Engineer: The target is a nucleotidyltransferase from Cyanophyceae.

Target sequence: MAKTIAQLTPAERLQFDPTRNLGQSLAPQRWESAWSRLPELKKLLQDEFGATRVVVFGSLAAKETFTCWSDIDLAVWGIVPERFYAAVAVLNDQSPDIKVDLVDAERCRSLVLRQVIEDEGVEL

Starting nanobody, numbered sequentially: QVQLQESGGGLVQPGGSLRLSCAASGDISGFIFMGWYRQSPGKQRELVATIFGNGGTDHVYSVKGRFTISRENAKNAWYLQMNSLKPEDTGVYYCHAFSLALGFSWGQGTQVTVSS

Backbone model:
Amino acid sequence: MAKTIAQLTPAERLQFDPTRNLGQSLAPQRWESAWSRLPELKKLLQDEFGATRVVVFGSLAAKETFTCWSDIDLAVWGIVPERFYAAVAVLNDQSPDIKVDLVDAERCRSLVLRQVIEDEGVEL
Amino acid sequence: QVQLQESGGGLVQPGGSLRLSCAASGDISGFIFMGWYRQSPGKQRELVATIFGNGGTDHVYSVKGRFTISRENAKNAWYLQMNSLKPEDTGVYYCHAFSLALGFSWGQGTQVTVSS
């Protein structure tokens, strides 16, 4: 299920609690695989969808919490709303084994999520 | 294209300290992050510590409070200060870095042995 800015709630953000299950199912090789594909994902967002800024957040940006169930969390700017779900689909086709949760940062109404992106996010 | 070289490993008694250094052959300002892995015999490699371009750091829980990662951009280098070493810290320590252009870069590894 692809996440949009309008669909991201505080409860969904709790899925990425860095202290939950420390030491359980940590996946350093999966973490490396996730990072290794980010250049291609960024390029797709920029070249096909007009993205002007891409930021990684969540457990991928805090590697000690990245588990075998963790997603790639990206925030993106510059994609027209009509093309956002197409971008989600294309990214997940390129990352079939690790789900990509894409957030449209220009449409995000959650102040908490915006703060996480600003405080913990890694600019691509 | 960028080569990474570790130094500072060795044999140390429990409770001792070591400082690992990683020197890069080129400018590290383009790396999104850099850090250290370790691998003990018969185990998967473990992320030990990471420092990001914005200065933020993460440490794996088992070393938190004992190890500190730092970087010196002017020297194209980063470091792992390891204090209060335990036999469980024994392993080969690899430095690594990631950039969008190069992907991951890895050093050759340096042995750390904590034994009486």

All structures and binding effects here are computed, not measured.

The first candidate changes the binder's Phe52 to Leu in CDR2 and Phe104 to Tyr in CDR3. What happens?

Analyst: Computed binding goes down, and the nanobody docks differently. Position 52 moves from the target's Val122 to Trp31, while position 104 trades target Trp31, Glu32 and Trp35 for Ser36. Either mutation could be responsible.

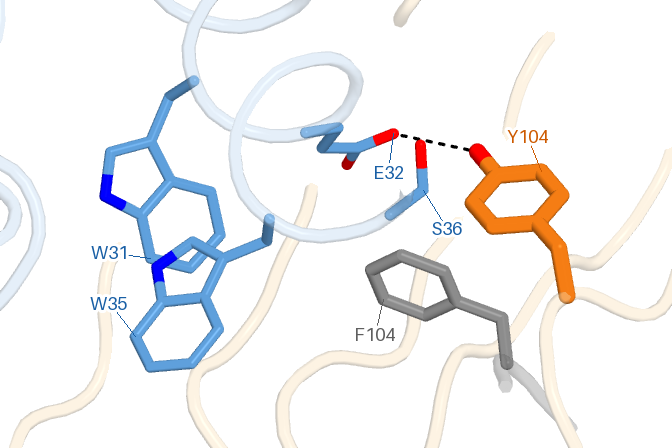
Phe104 to Tyr near target Trp31, Glu32, Trp35 and Ser36, with the old side chain gray, the new orange and the target's residues blue. Each close-up shows one of several predicted models, with close polar atoms joined by dashes; some don't hold up in repeat predictions, and the text doesn't count them.

Engineer: What about Phe33 to Asn, in CDR1?

Analyst: It is predicted to weaken binding sharply. Phe33 lies against the target's Trp31 and Trp35, and with Asn no reliable pose emerges. A small polar amide is probably a poor cover for two indole rings.

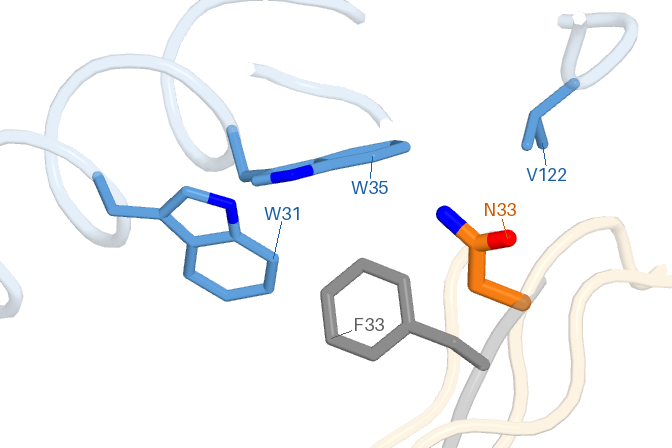
Phe33 to Asn, with target Trp31, Trp35 and Val122.

Engineer: And Gly56 to Asn with Asp58 to Asn, both in CDR2?

Analyst: Computed binding goes up, making this the parent. Asn56 grazes target Asp119 and Glu120, where glycine had no steady contact. Position 58 switches its hydrogen bond from the backbone of target Lys63 to that of Ala62, and no longer puts a negative charge near Glu64. Relieving that repulsion may help, though the two mutations aren't separated.

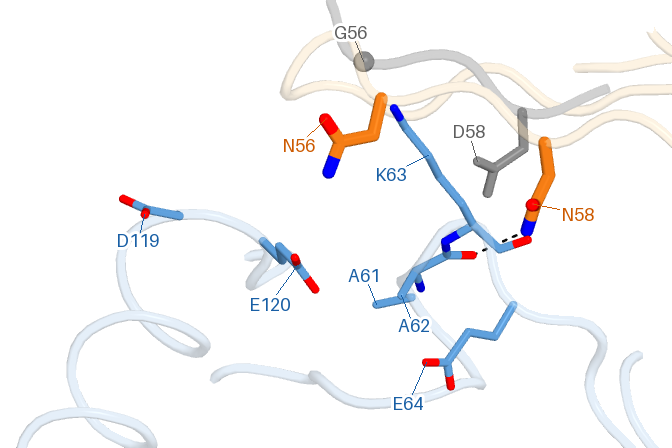
Gly56 to Asn and Asp58 to Asn, with target Ala62, Lys63, Glu64, Asp119 and Glu120.

Engineer: Suppose Phe33 goes to Met, and Thr50 in CDR2 to Ser.

Analyst: Computed binding is essentially unchanged, so the parent stays. Met33 still covers both target tryptophans, and Ser50, like threonine, only brushes Trp31. The pose shifts, and binder Asn56 gains a hydrogen bond to the target's Asp119 backbone. Position 33 seems not to require a ring.

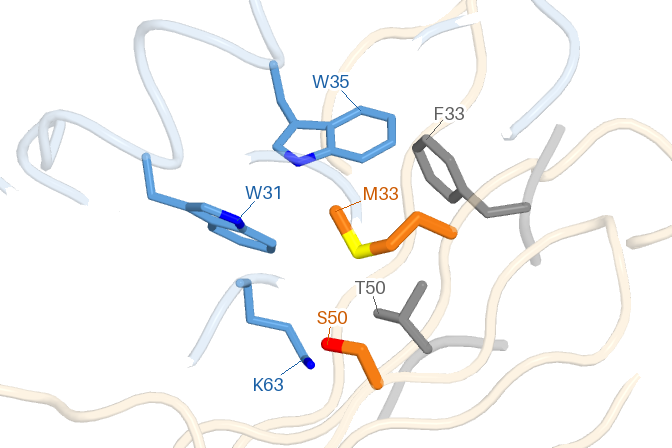
Phe33 to Met and Thr50 to Ser, with target Trp31, Trp35 and Lys63.

Engineer: How does Asn58 to Lys fare, together with Phe98 to Met in CDR3?

Analyst: Computed binding goes down steeply, leaving no trustworthy pose. In the parent, Asn58 bonds to the target's Ala62 backbone and touches Lys63, which might repel another lysine. Phe98 spans target Trp35, Ser36 and Pro39, a helical surface that may prefer a flat ring.

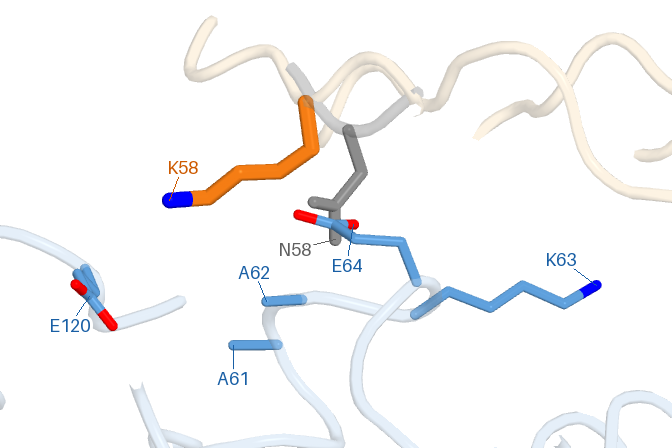
Asn58 to Lys, with target Ala62, Lys63 and Glu64.

Engineer: What does Thr50 to Arg do alone?

Analyst: It is predicted to weaken binding. Arginine presses against target Trp31, which threonine hardly reaches, but the pose shifts. The longer side chain may be hard to accommodate.

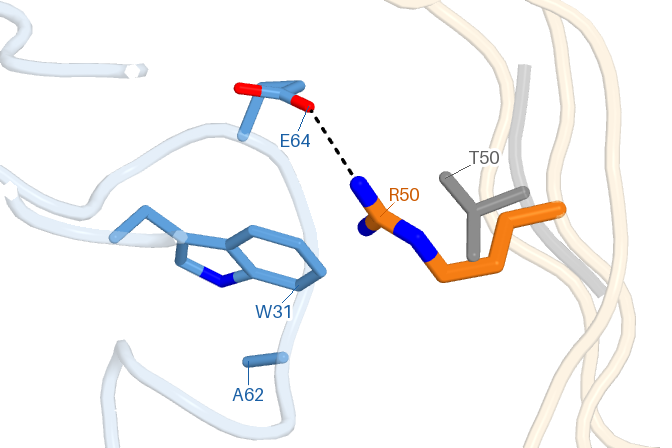
Thr50 to Arg, with target Trp31, Ala62 and Glu64.

Engineer: Take Asn54 to Phe in CDR2, plus Phe98 to Leu.

Analyst: Computed binding goes far down, and the placement becomes uncertain. Phenylalanine's side chain cannot make Asn54's hydrogen bond to the target's Gly121 backbone, and Leu98 lacks the ring that rests on Trp35, Ser36 and Pro39. Either loss could matter.

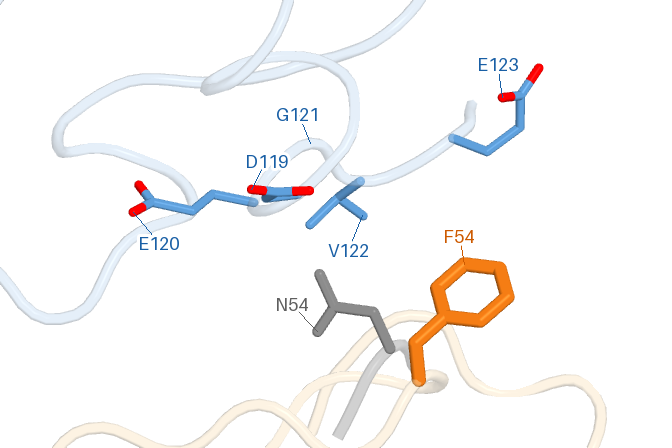
Asn54 to Phe, overlaid on the parent's pose, with target Asp119 through Glu123.

Engineer: And Phe33 to Leu?

Analyst: This is predicted to strengthen binding, and it is carried forward. Leucine keeps contact with target Trp31 and Trp35. Meanwhile binder His96 settles against Trp31, and Asn56 bonds to the target's Asp119 backbone. A more compact hydrophobic group may let its neighbors fit more closely.

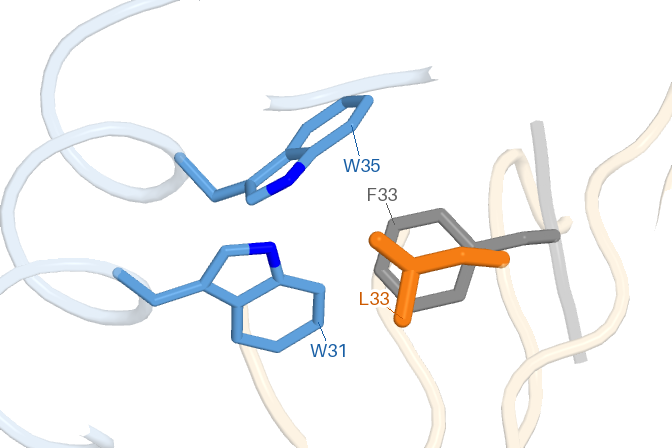
Phe33 to Leu, with target Trp31 and Trp35.

Engineer: What comes of Ile32 to Ser in CDR1, with Asn58 to Arg?

Analyst: The pair is predicted to weaken binding greatly. Ser32 still meets target Trp35, but offers less nonpolar surface than isoleucine. Arg58 adds target Glu64 to the existing Lys63 contact, placing it beside both charges, and binder Leu47 loses target Trp31. The blame can't be divided.

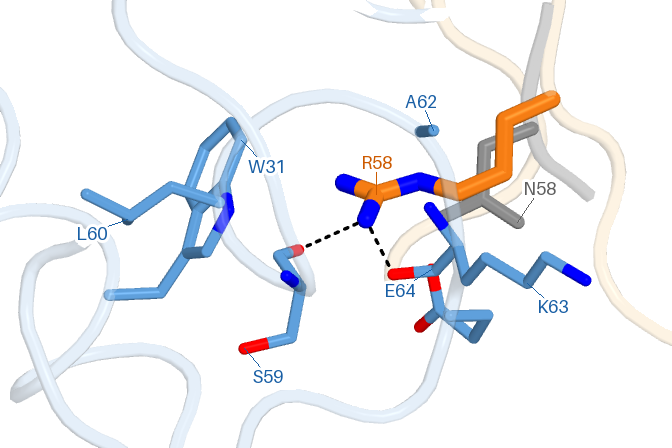
Asn58 to Arg, with target Trp31, Ala62, Lys63 and Glu64.

Engineer: How about Leu100 to Phe, in CDR3?

Analyst: Computed binding goes down. The ring retains leucine's contacts with target Pro39 and Leu124 and adds Lys42, so the contacts alone don't explain the drop.

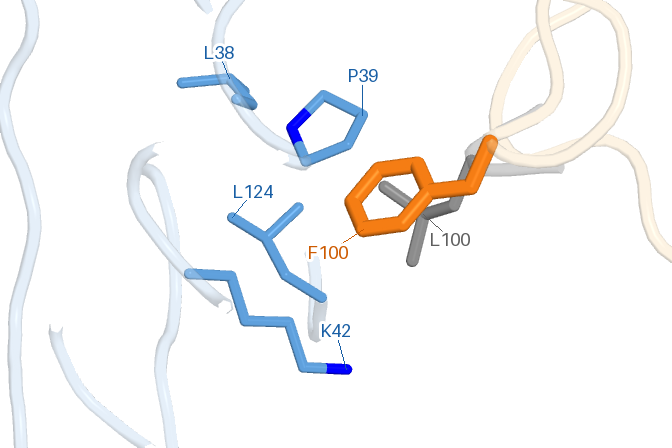
Leu100 to Phe, with target Pro39, Lys42 and Leu124.

Engineer: Consider Asn56 to Arg with Phe104 to Tyr.

Analyst: A large weakening of binding is predicted, with no dependable pose. Arginine may fail to reproduce Asn56's bond to the target's Asp119 backbone, despite the acidic surroundings. Tyrosine adds a hydroxyl where Phe104 nestles among target Trp31, Glu32 and Trp35, and that may fit poorly.

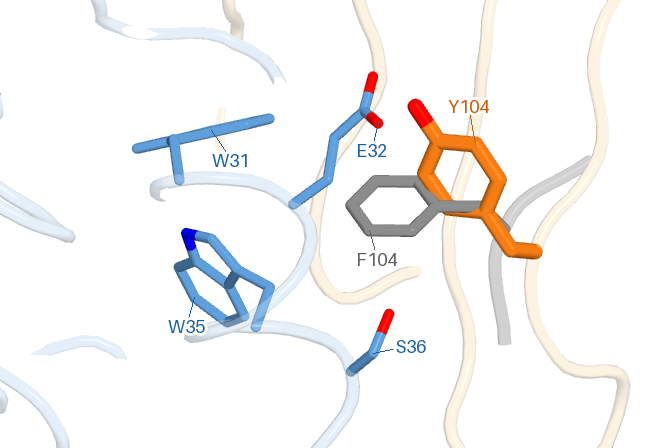
Phe104 to Tyr, overlaid on the parent's pose, with target Trp31, Glu32, Trp35 and Ser36.

Engineer: What if Leu33 goes to Pro and Phe98 to Tyr?

Analyst: Computed binding goes down drastically, and no convincing complex forms. Proline could distort the backbone where Leu33 covers the target's tryptophans, while Tyr98 needs room for a hydroxyl near target Trp35, Ser36 and Pro39. Both explanations are tentative.

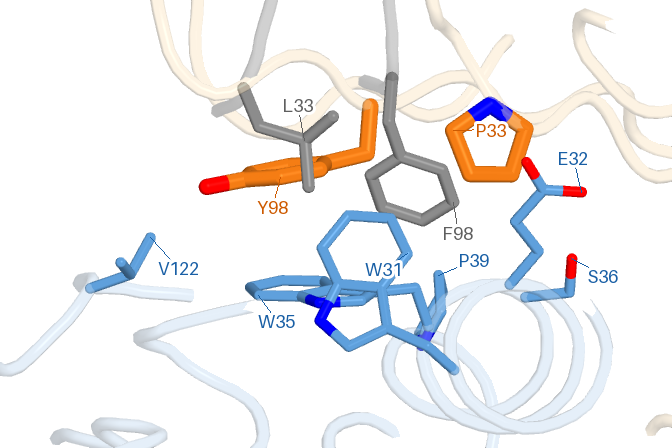
Leu33 to Pro and Phe98 to Tyr, with target Trp31, Trp35, Ser36 and Pro39.

Engineer: And Thr50 to His with Thr57 to Ser, in CDR2?

Analyst: Together they are predicted to weaken binding. His50 leans more fully on target Trp31, but binder Leu47 loses that residue. Ser57 gives up a faint touch on target Lys63, while binder Asn58 gains a bond to the target's Ala61 backbone. As with arginine, bulk at 50 may disturb the fit.

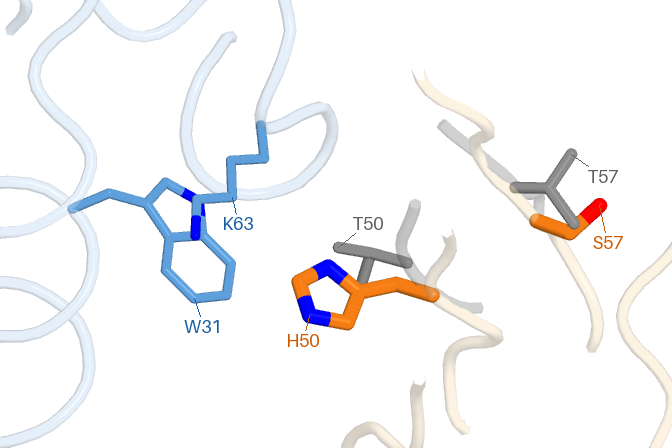
Thr50 to His and Thr57 to Ser, with target Trp31 and Lys63.

Engineer: How does Ile32 to Thr do with Phe104 to Tyr?

Analyst: Down goes computed binding, by a wide margin, with no reliable pose. Both mutations bring hydroxyls to side chains that lie against target Trp35 in the parent. Every candidate with Tyr104 so far does worse, but each carries a second mutation.

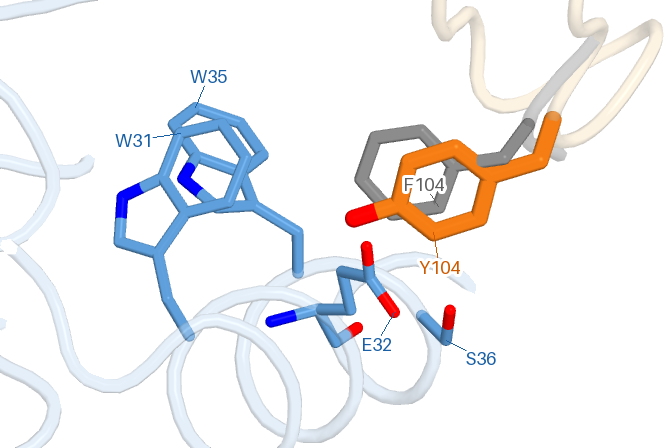
Phe104 to Tyr, overlaid on the parent's pose, with target Trp31, Glu32, Trp35 and Ser36.

Engineer: What about Phe52 to Gly?

Analyst: That alone is predicted to weaken binding severely, leaving the docking unresolved. Phe52 bridges target Trp35, Ala61 and Val122. Glycine probably leaves that hydrophobic patch empty and may also loosen CDR2.

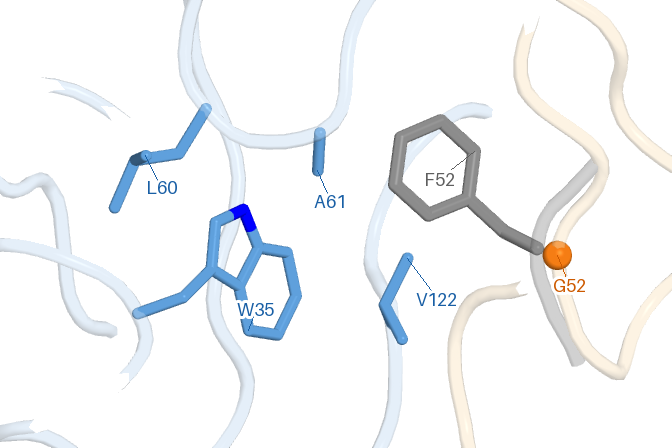
Phe52 to Gly, overlaid on the parent's pose, with target Trp35, Leu60, Ala61 and Val122.

Engineer: And Gly53 to Asn in CDR2, with Ala101 to Glu in CDR3?

Analyst: Computed binding goes up, and both are kept. Asn53 lightly touches target Val122 and Glu123, where glycine had no steady partner. Position 101 makes no lasting contact before or after, so the contacts say little about the gain.

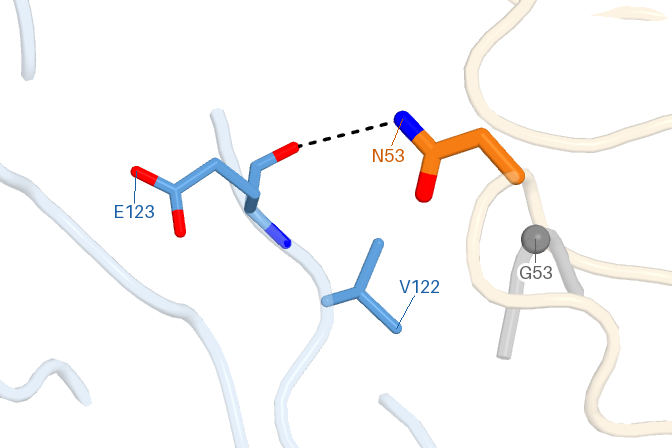
Gly53 to Asn, with target Val122 and Glu123.

Engineer: Which design is best overall?

Analyst: That last candidate, which carries Leu33, Asn53, Asn56, Asn58 and Glu101. It is predicted to bind far more strongly than the start, with a confidently modelled interface.

Final sequence: QVQLQESGGGLVQPGGSLRLSCAASGDISGFILMGWYRQSPGKQRELVATIFNNGNTNHVYSVKGRFTISRENAKNAWYLQMNSLKPEDTGVYYCHAFSLELGFSWGQGTQVTVSS

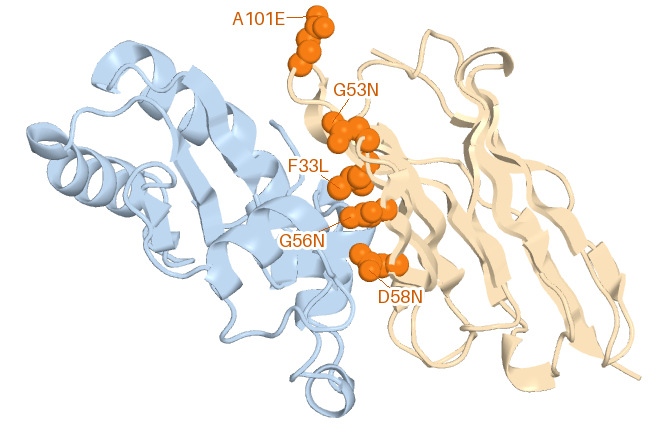
The whole final complex, with the target pale blue, the binder pale orange and side chains that differ from the start as orange spheres.

Engineer: So what does this target want from a binder?

Analyst: The predictions favor hydrophobic cover for its helical Trp31 and Trp35, supplied by binder Ile32, Leu33, Leu47, Phe52, Phe98 and Phe104, with His96 alongside. Leucine beats phenylalanine at 33, and also at 100, beside target Pro39 and Leu124.

Around that core, they favor neutral hydrogen-bonding side chains. Binder Asn54, Asn56 and Asn58 reach the target backbone at Gly121, Asp119 and Ala61, respectively. The small Thr50 bonds to target Lys63, and framework Arg45 forms a salt bridge with target Glu32.

They argue against Asn at binder position 33, Gly at 52 and bulk at 50. Polar replacements at 32, positive charges at 56 or 58, and changes to Phe98 or Phe104 also look risky, although those appear only in paired mutations.